Q: Which surface does this nanobody cover on its target, a zinc finger CHC2-type domain-containing protein from Prevotella sp. HMSC073D09?

Target sequence: MTLDEIKAISIKDYLGSMSIYPIKNYGYYGMYKSPFRNEHTPSFKVDYNQNLWYDFALDEGGSLIDLVMKLHRDIQ

Starting nanobody: QVQLQESGGGLVQAGGSLRLSCAASGGDLGLIVMGWFRQAPGKEREFVAASFQMKDKTYYADSVRGRFTISRDNAKNTVYLEMNSLKPEDTAVYYCAAVSNARGAGRSPEDYSFWGQGTQVTVSS

Folding the sequences together gives this model.
Amino acid sequence: MTLDEIKAISIKDYLGSMSIYPIKNYGYYGMYKSPFRNEHTPSFKVDYNQNLWYDFALDEGGSLIDLVMKLHRDIQ
Amino acid sequence: QVQLQESGGGLVQAGGSLRLSCAASGGDLGLIVMGWFRQAPGKEREFVAASFQMKDKTYYADSVRGRFTISRDNAKNTVYLEMNSLKPEDTAVYYCAAVSNARGAGRSPEDYSFWGQGTQVTVSS
């Protein structure tokens, strides 16, 4: 799998493979409970067109690669 | 790896208008923040405006608020700076900047990873 193929994997599909689904969809983006913590109010935005995420509680965001790296680091 | 190319600079009379464009190409084009900085001779590079699309927010330096408008076309990976009511003190080299991940608002040059070569804007009195 090439780097370009990895970059093309949607964040929505990645999260779905982990049974993580948006709480509410607004068409081109969805709001999720953050995958970084246990919370009740969704604060994690995924833009499906740009394939980017943003965590409003942490005030940070990035690409799928950044998401995977952060989830891997937090588990360890 | 990401390349930014500015265009639209030039010479304009005070009170006039210009529109700058900055197209991004190459590399990872998931750019969370795109913005503009400027540098006049003998001065430090200063923040002008930024578009933080994921927050639906735009940010402006106080000196340009109300006169300049930043906008972004994500389909073209392009950011624009519409400059109205131009003053001689707006004369500078304008630089496009971008970053693929972010913390905060992106008001400092250190917040950005990718830079264009700059385009000259000269406002005559």

A: Mostly strands, where the target's L52, Y54, G61 and G62 lie among the charged K45, D47, D59 and E60. Numbering is sequential along each chain, with no antibody scheme. Every structure and binding outcome here is a prediction, unsupported by affinity measurements.

Q: The binder's S113, in CDR3, has no steady target contact. Would dropping S113->E mean missing a better predicted binder?

A: No, predicted binding is about the same. E113 makes no steady contact either, though binder D28 now meets target K7. The starting design remains the parent sequence, the best so far.

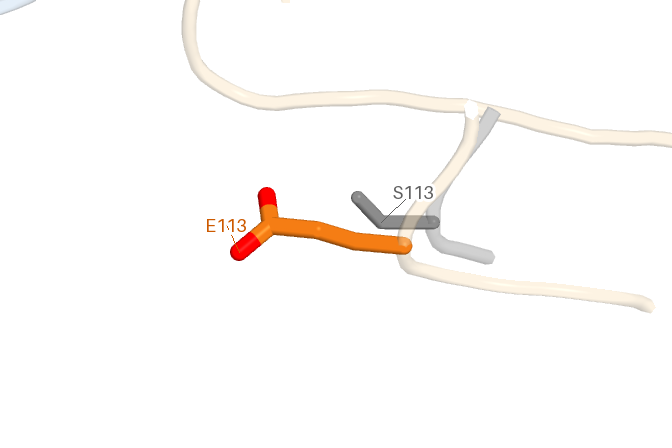
S113->E, with no target residue close enough to draw; close-ups show old side chains gray, new ones orange and target residues blue. Each close-up shows one of several predicted models, with close polar atoms joined by dashes; only those that persist from model to model count as bonds in the text.

Q: L31, in CDR1, grazes target Q50 and L52. Should L31->Y count as a predicted gain-of-binding variant?

A: Yes, it gains in the model and joins the parent sequence. Tyrosine only grazes the same residues, so the contacts don't explain why.

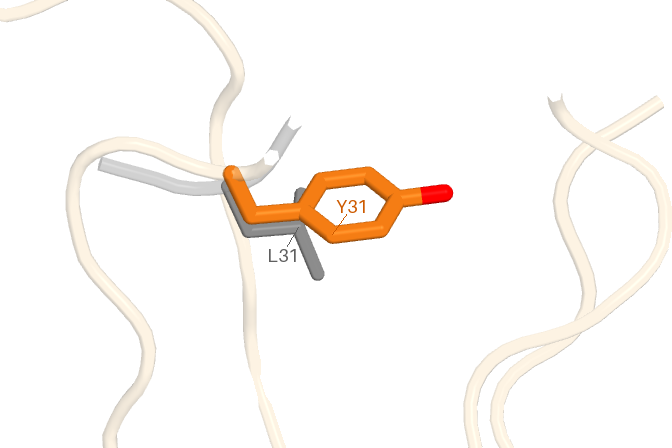
L31->Y, with no target residue close enough to draw.

Q: Q53, in CDR2, brushes target K45. Say we engineered Q53->R. Predicted gain, loss, or no real change?

A: Loss, so Q53 stays. Arginine rests against target Q50, but its positive charge may be unwelcome near K45.

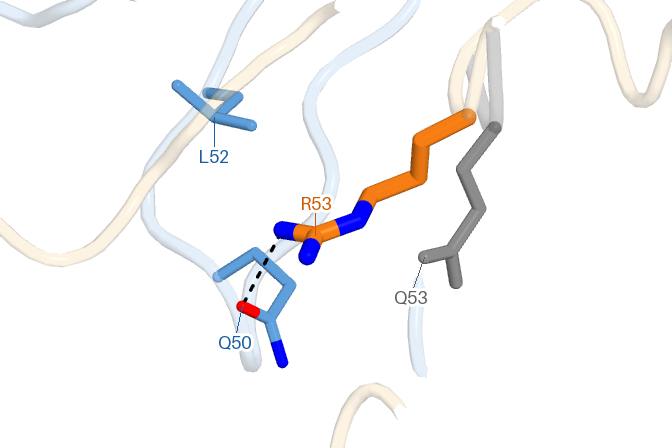
Q53->R with target Q50 and L52.

Q: N101, in CDR3, hydrogen-bonds to target D66 and lies against it. Does N101->H leave predicted binding intact?

A: Yes, and improves it, so H101 is carried forward. Histidine hydrogen-bonds to target E60 instead and contacts G62 and D66, while binder I32 loses touch with target Y54. The ring probably spans this acidic patch better.

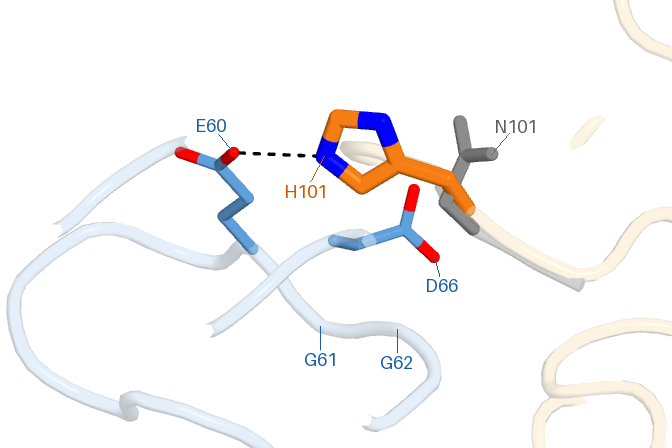
N101->H with target E60, G61, G62 and D66.

Q: Binder I32 sits on target G61, while binder K55 lies against target Y54 and F56's side of the site, touching Y54 and salt-bridging D59. With I32->H and K55->R, is modelled binding tightened or loosened?

A: Greatly loosened, by the look of it, and no reliable pose emerges. A polar ring may fit poorly against glycine, or arginine may upset the salt bridge; this mutant cannot separate them.

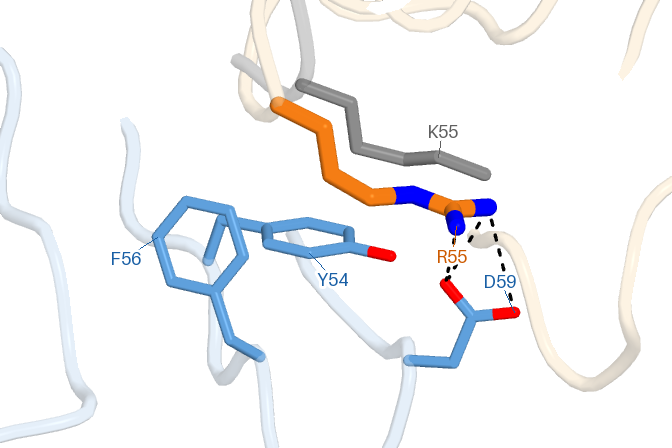
K55->R with target Y54, F56 and D59.

Q: G104, in CDR3, just reaches target D59. If I drop G104->L, do I miss a better predicted binder?

A: No, drop it; predicted binding falls sharply, and the mutant cannot be placed with confidence. The loop probably needs glycine's small size or flexibility to approach the target strand.

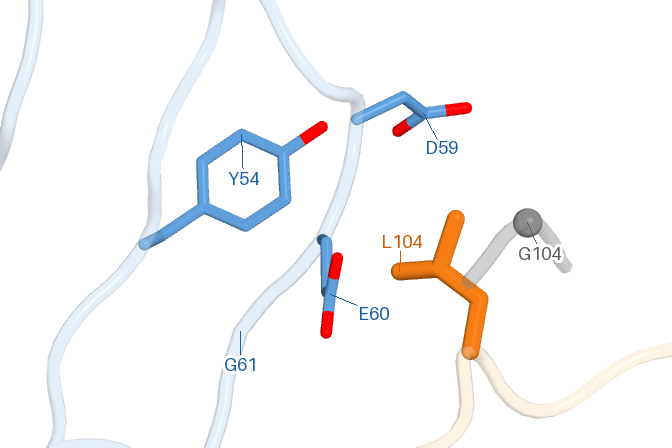
G104->L overlaid on the parent's pose, with target Y54, D59, E60 and G61.

Q: Binder Q53 lightly touches target K45, Q50 and L52. Is Q53->K a gain-of-binding variant in the model?

A: No, it loses predicted binding, despite a salt bridge to target D47 and contact with Q50. As with arginine, a long, positive side chain seems to cost more than it earns.

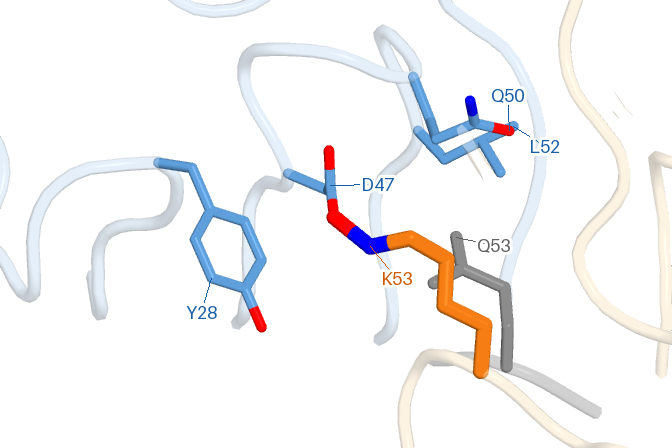
Q53->K with target Y28, D47, Q50 and L52.

Q: G30, in CDR1, skims target Q50 and L52. Say we introduced G30->L. What is the predicted effect?

A: A loss. Leucine does settle on target L52, and binder I32 gains contact with G62, but replacing glycine may strain the loop.

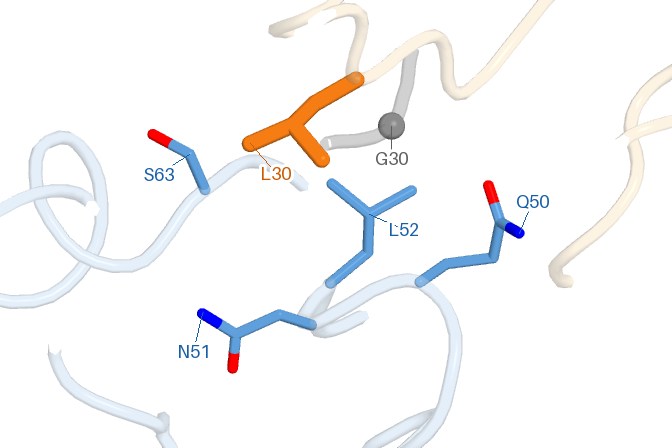
G30->L with target Q50, N51, L52 and S63.

Q: Binder Y31 grazes target Q50 and L52. Does the reversion Y31->L leave predicted binding intact?

A: No, it impairs it. Leucine brushes only L52. Tyrosine is thus preferred with H101 present too, perhaps because it supports the loop's shape.

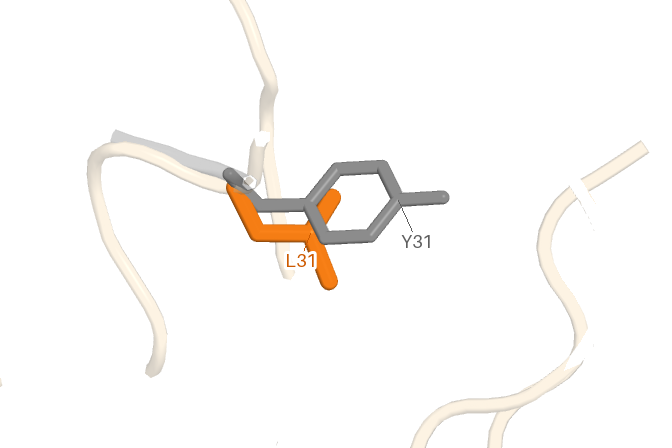
Y31->L, with no target residue close enough to draw.

Q: Binder L29 brushes target Q50, and binder H101 hydrogen-bonds to E60 while touching G62 and D66. Do L29->Q and H101->Q together tighten or loosen modelled binding?

A: They appear to loosen it. Q29 grazes target K7 and Q50, and binder G30 gains a backbone hydrogen bond with Q50, but Q101 keeps only the D66 contact. Losing the E60 bond may matter, though either substitution could be responsible.

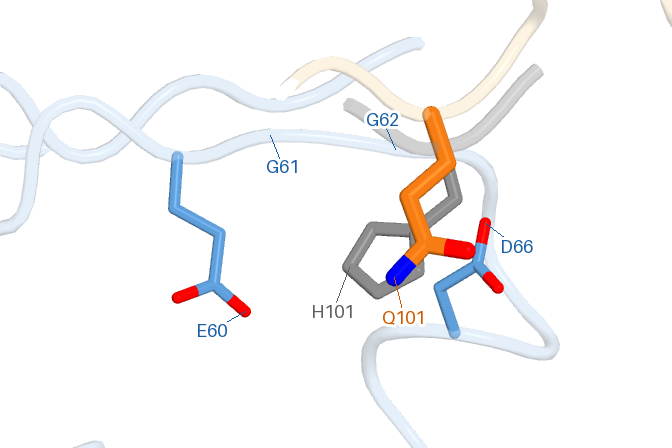
H101->Q with target E60, G61, G62 and D66.

Q: Binder Q53 still only skims target K45, Q50 and L52. Would skipping Q53->H mean missing a better predicted binder?

A: No, it is expected to bind about the same, so glutamine stays. Histidine hydrogen-bonds to target D47, and binder I32 regains Y54. Being mostly uncharged may spare it the penalty seen with lysine and arginine.

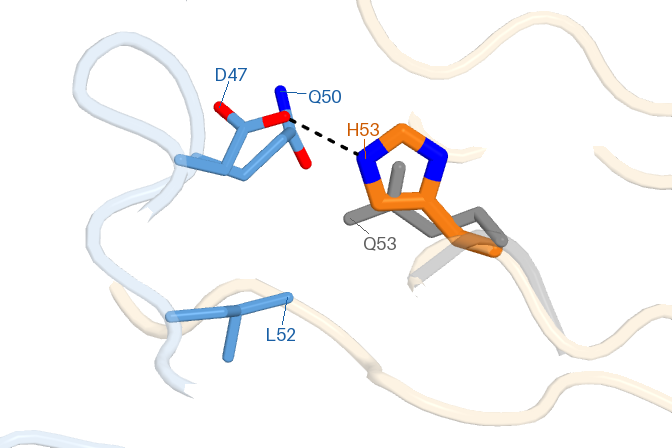
Q53->H with target D47, Q50 and L52.

Q: In CDR1, D28 has no steady target contact; in CDR2, F52 rests on target Y54. Should D28->E with F52->N count as a predicted gain?

A: Yes, a large one, and both enter the parent sequence. E28 just reaches target K7, N52 only brushes Y54, and binder I32 adds contacts with L52, Y54 and G62. Removing the bulky ring may let I32 settle in, while glutamate reaches toward a positive charge, but neither substitution can be credited alone.

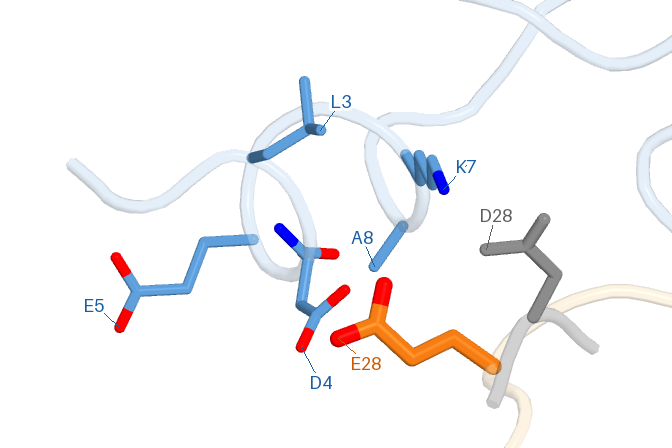
D28->E with target L3, D4, E5, K7 and A8.

Q: Binder I32 now covers target L52, Y54, G61 and G62. Binder R103 lies against and salt-bridges target E60, near the like-charged K70. Say we engineered I32->L and R103->K. Predicted gain, loss, or neither?

A: A large loss, with no dependable pose. Both look conservative, but leucine branches differently and lysine lacks arginine's broad hydrogen-bonding head. Either could matter.

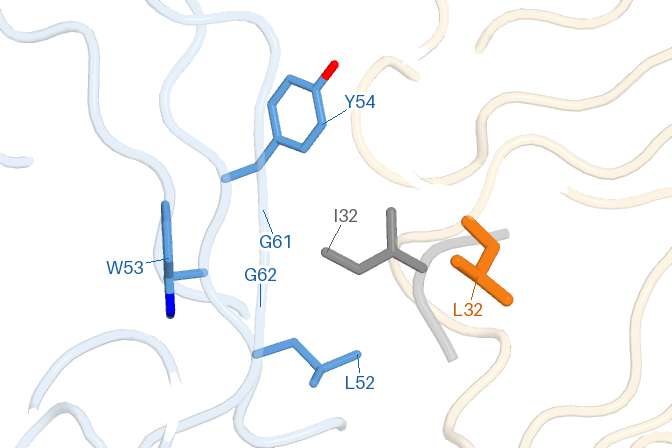
I32->L with target L52, W53, Y54, G61 and G62.

Q: Binder E28 grazes target K7, and R103 pairs with target E60. Does combining E28->L and R103->K leave predicted binding intact?

A: No, it impairs it severely, leaving the pose uncertain. Suspicion falls on R103->K, shared with the previous mutant, but removing the acid near K7 could also hurt.

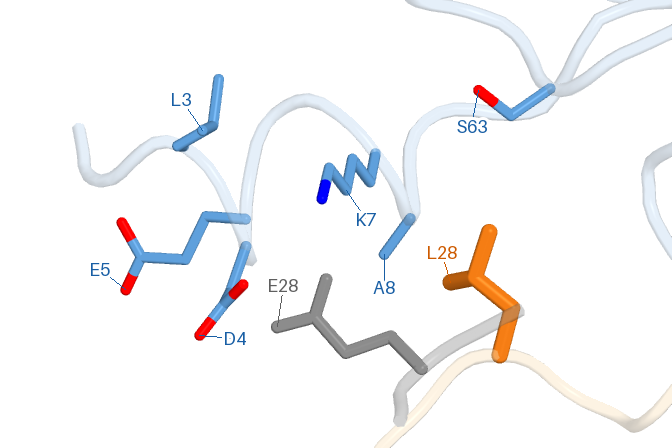
E28->L overlaid on the parent's pose, with target L3, D4, E5, K7, A8 and S63.

Q: Binder L29 brushes target K7 and N51, and I32 covers the patch around target G61. With L29->N and I32->L, is modelled binding tightened or loosened?

A: Much loosened, it seems, with no trustworthy pose. Either substitution might disturb how CDR1 sits.

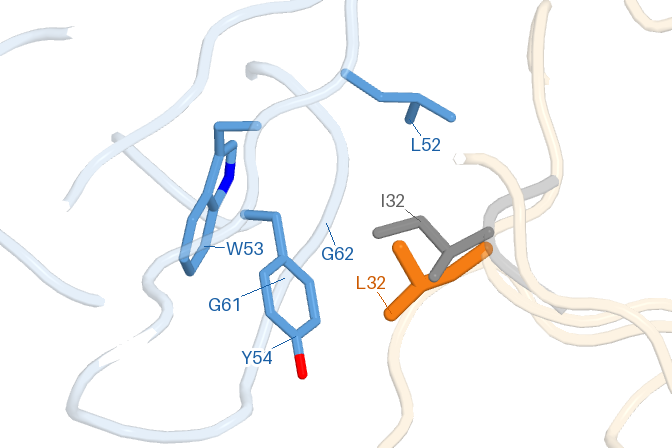
I32->L with target L52, W53, Y54, G61 and G62.

Q: What about L29->N alone, at that light contact with target K7 and N51? Would dropping it cost me a better predicted binder?

A: No, predicted binding again falls steeply and the pose is unresolved. This substitution suffices, so the previous mutant says little about I32->L. Leucine's sparse contacts don't explain the effect; it may anchor CDR1 within the nanobody.

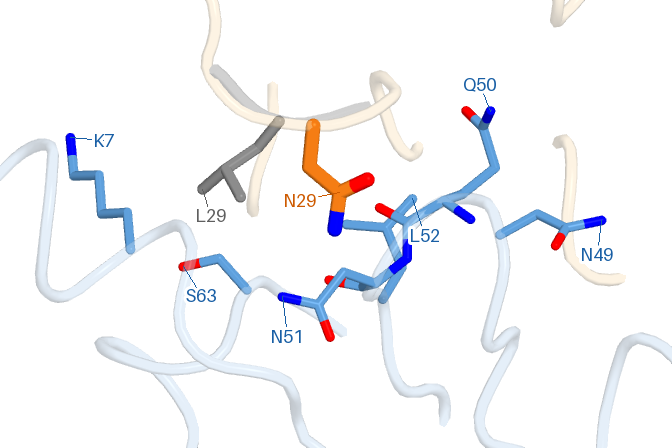
L29->N overlaid on the parent's pose, with target K7, N49, Q50, N51, L52 and S63.

Q: Binder Q53 now hydrogen-bonds to and rests on target Q50, while S100, in CDR3, skims G61 and G62. Is Q53->K with S100->R a predicted gain-of-binding variant?

A: No, it loses in the model. K53 touches Q50 without the hydrogen bond, R100 contacts target S63, and binder R103 is no longer close to K70. Lysine was already disfavored here, so arginine's share is unclear.

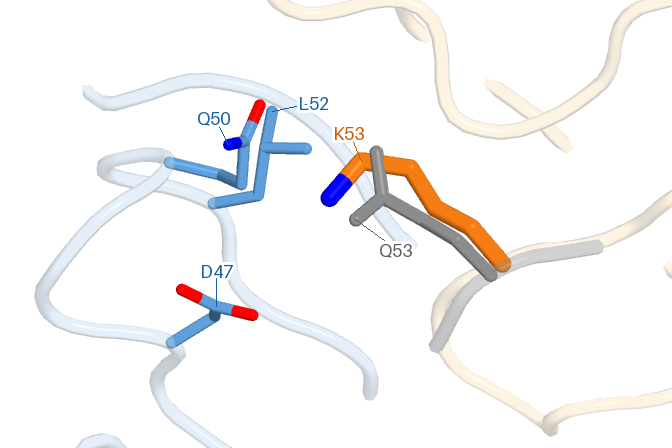
Q53->K with target D47, Q50 and L52.

Q: Say we made only S100->N, where serine skims target G61 and G62. Predicted gain, loss, or no real change?

A: Loss. Asparagine brushes those glycines and target D66, and binder R103 again loses its proximity to K70. That relief evidently isn't enough; a larger side chain may nudge CDR3 out of place.

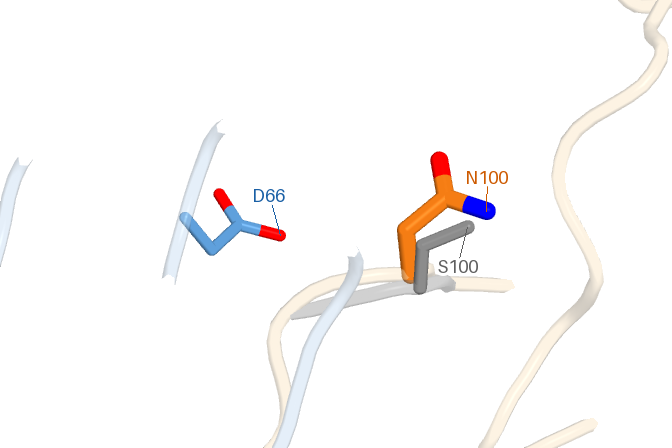
S100->N with target D66.

Q: Which design comes out best overall?

A: The one carrying D28->E, L31->Y, F52->N and N101->H. It has a confidently modelled interface and is predicted to bind far better than the start.

Its sequence: QVQLQESGGGLVQAGGSLRLSCAASGGELGYIVMGWFRQAPGKEREFVAASNQMKDKTYYADSVRGRFTISRDNAKNTVYLEMNSLKPEDTAVYYCAAVSHARGAGRSPEDYSFWGQGTQVTVSS

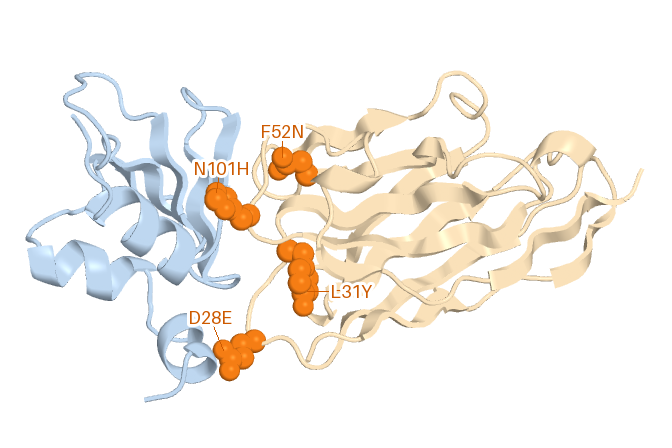
The whole final complex, target pale blue and binder pale orange, with side chains that differ from the start as orange spheres.

Q: So what does this target want from a binder?

A: The predictions favor hydrophobic side chains over its strands. Binder I32 covers target L52, Y54, G61 and G62, while binder M54, never varied, lies across K45, D47, L52, W53 and Y54.

They favor complementary partners for the target's acids: binder K55 salt-bridges D59, R103 salt-bridges E60, and H101 hydrogen-bonds to E60 while touching D66. Close backbone approach also features, with binder A102 hydrogen-bonding to target G61, and G104 to Y54 and D59. Target Q50 takes hydrogen bonds from the binder's uncharged Q53 and framework N74.

Around that core, the models prefer binder L29, Y31 and the E28 and N52 pair. They argue against enlarging binder G30, S100 or G104, putting asparagine at 29, or placing lysine or arginine at 53, even when a new contact results. Substitutions at binder 32, 55 and 103 appear only in pairs, all predicted to bind far worse, so those residues are best kept, though their individual importance is unsettled.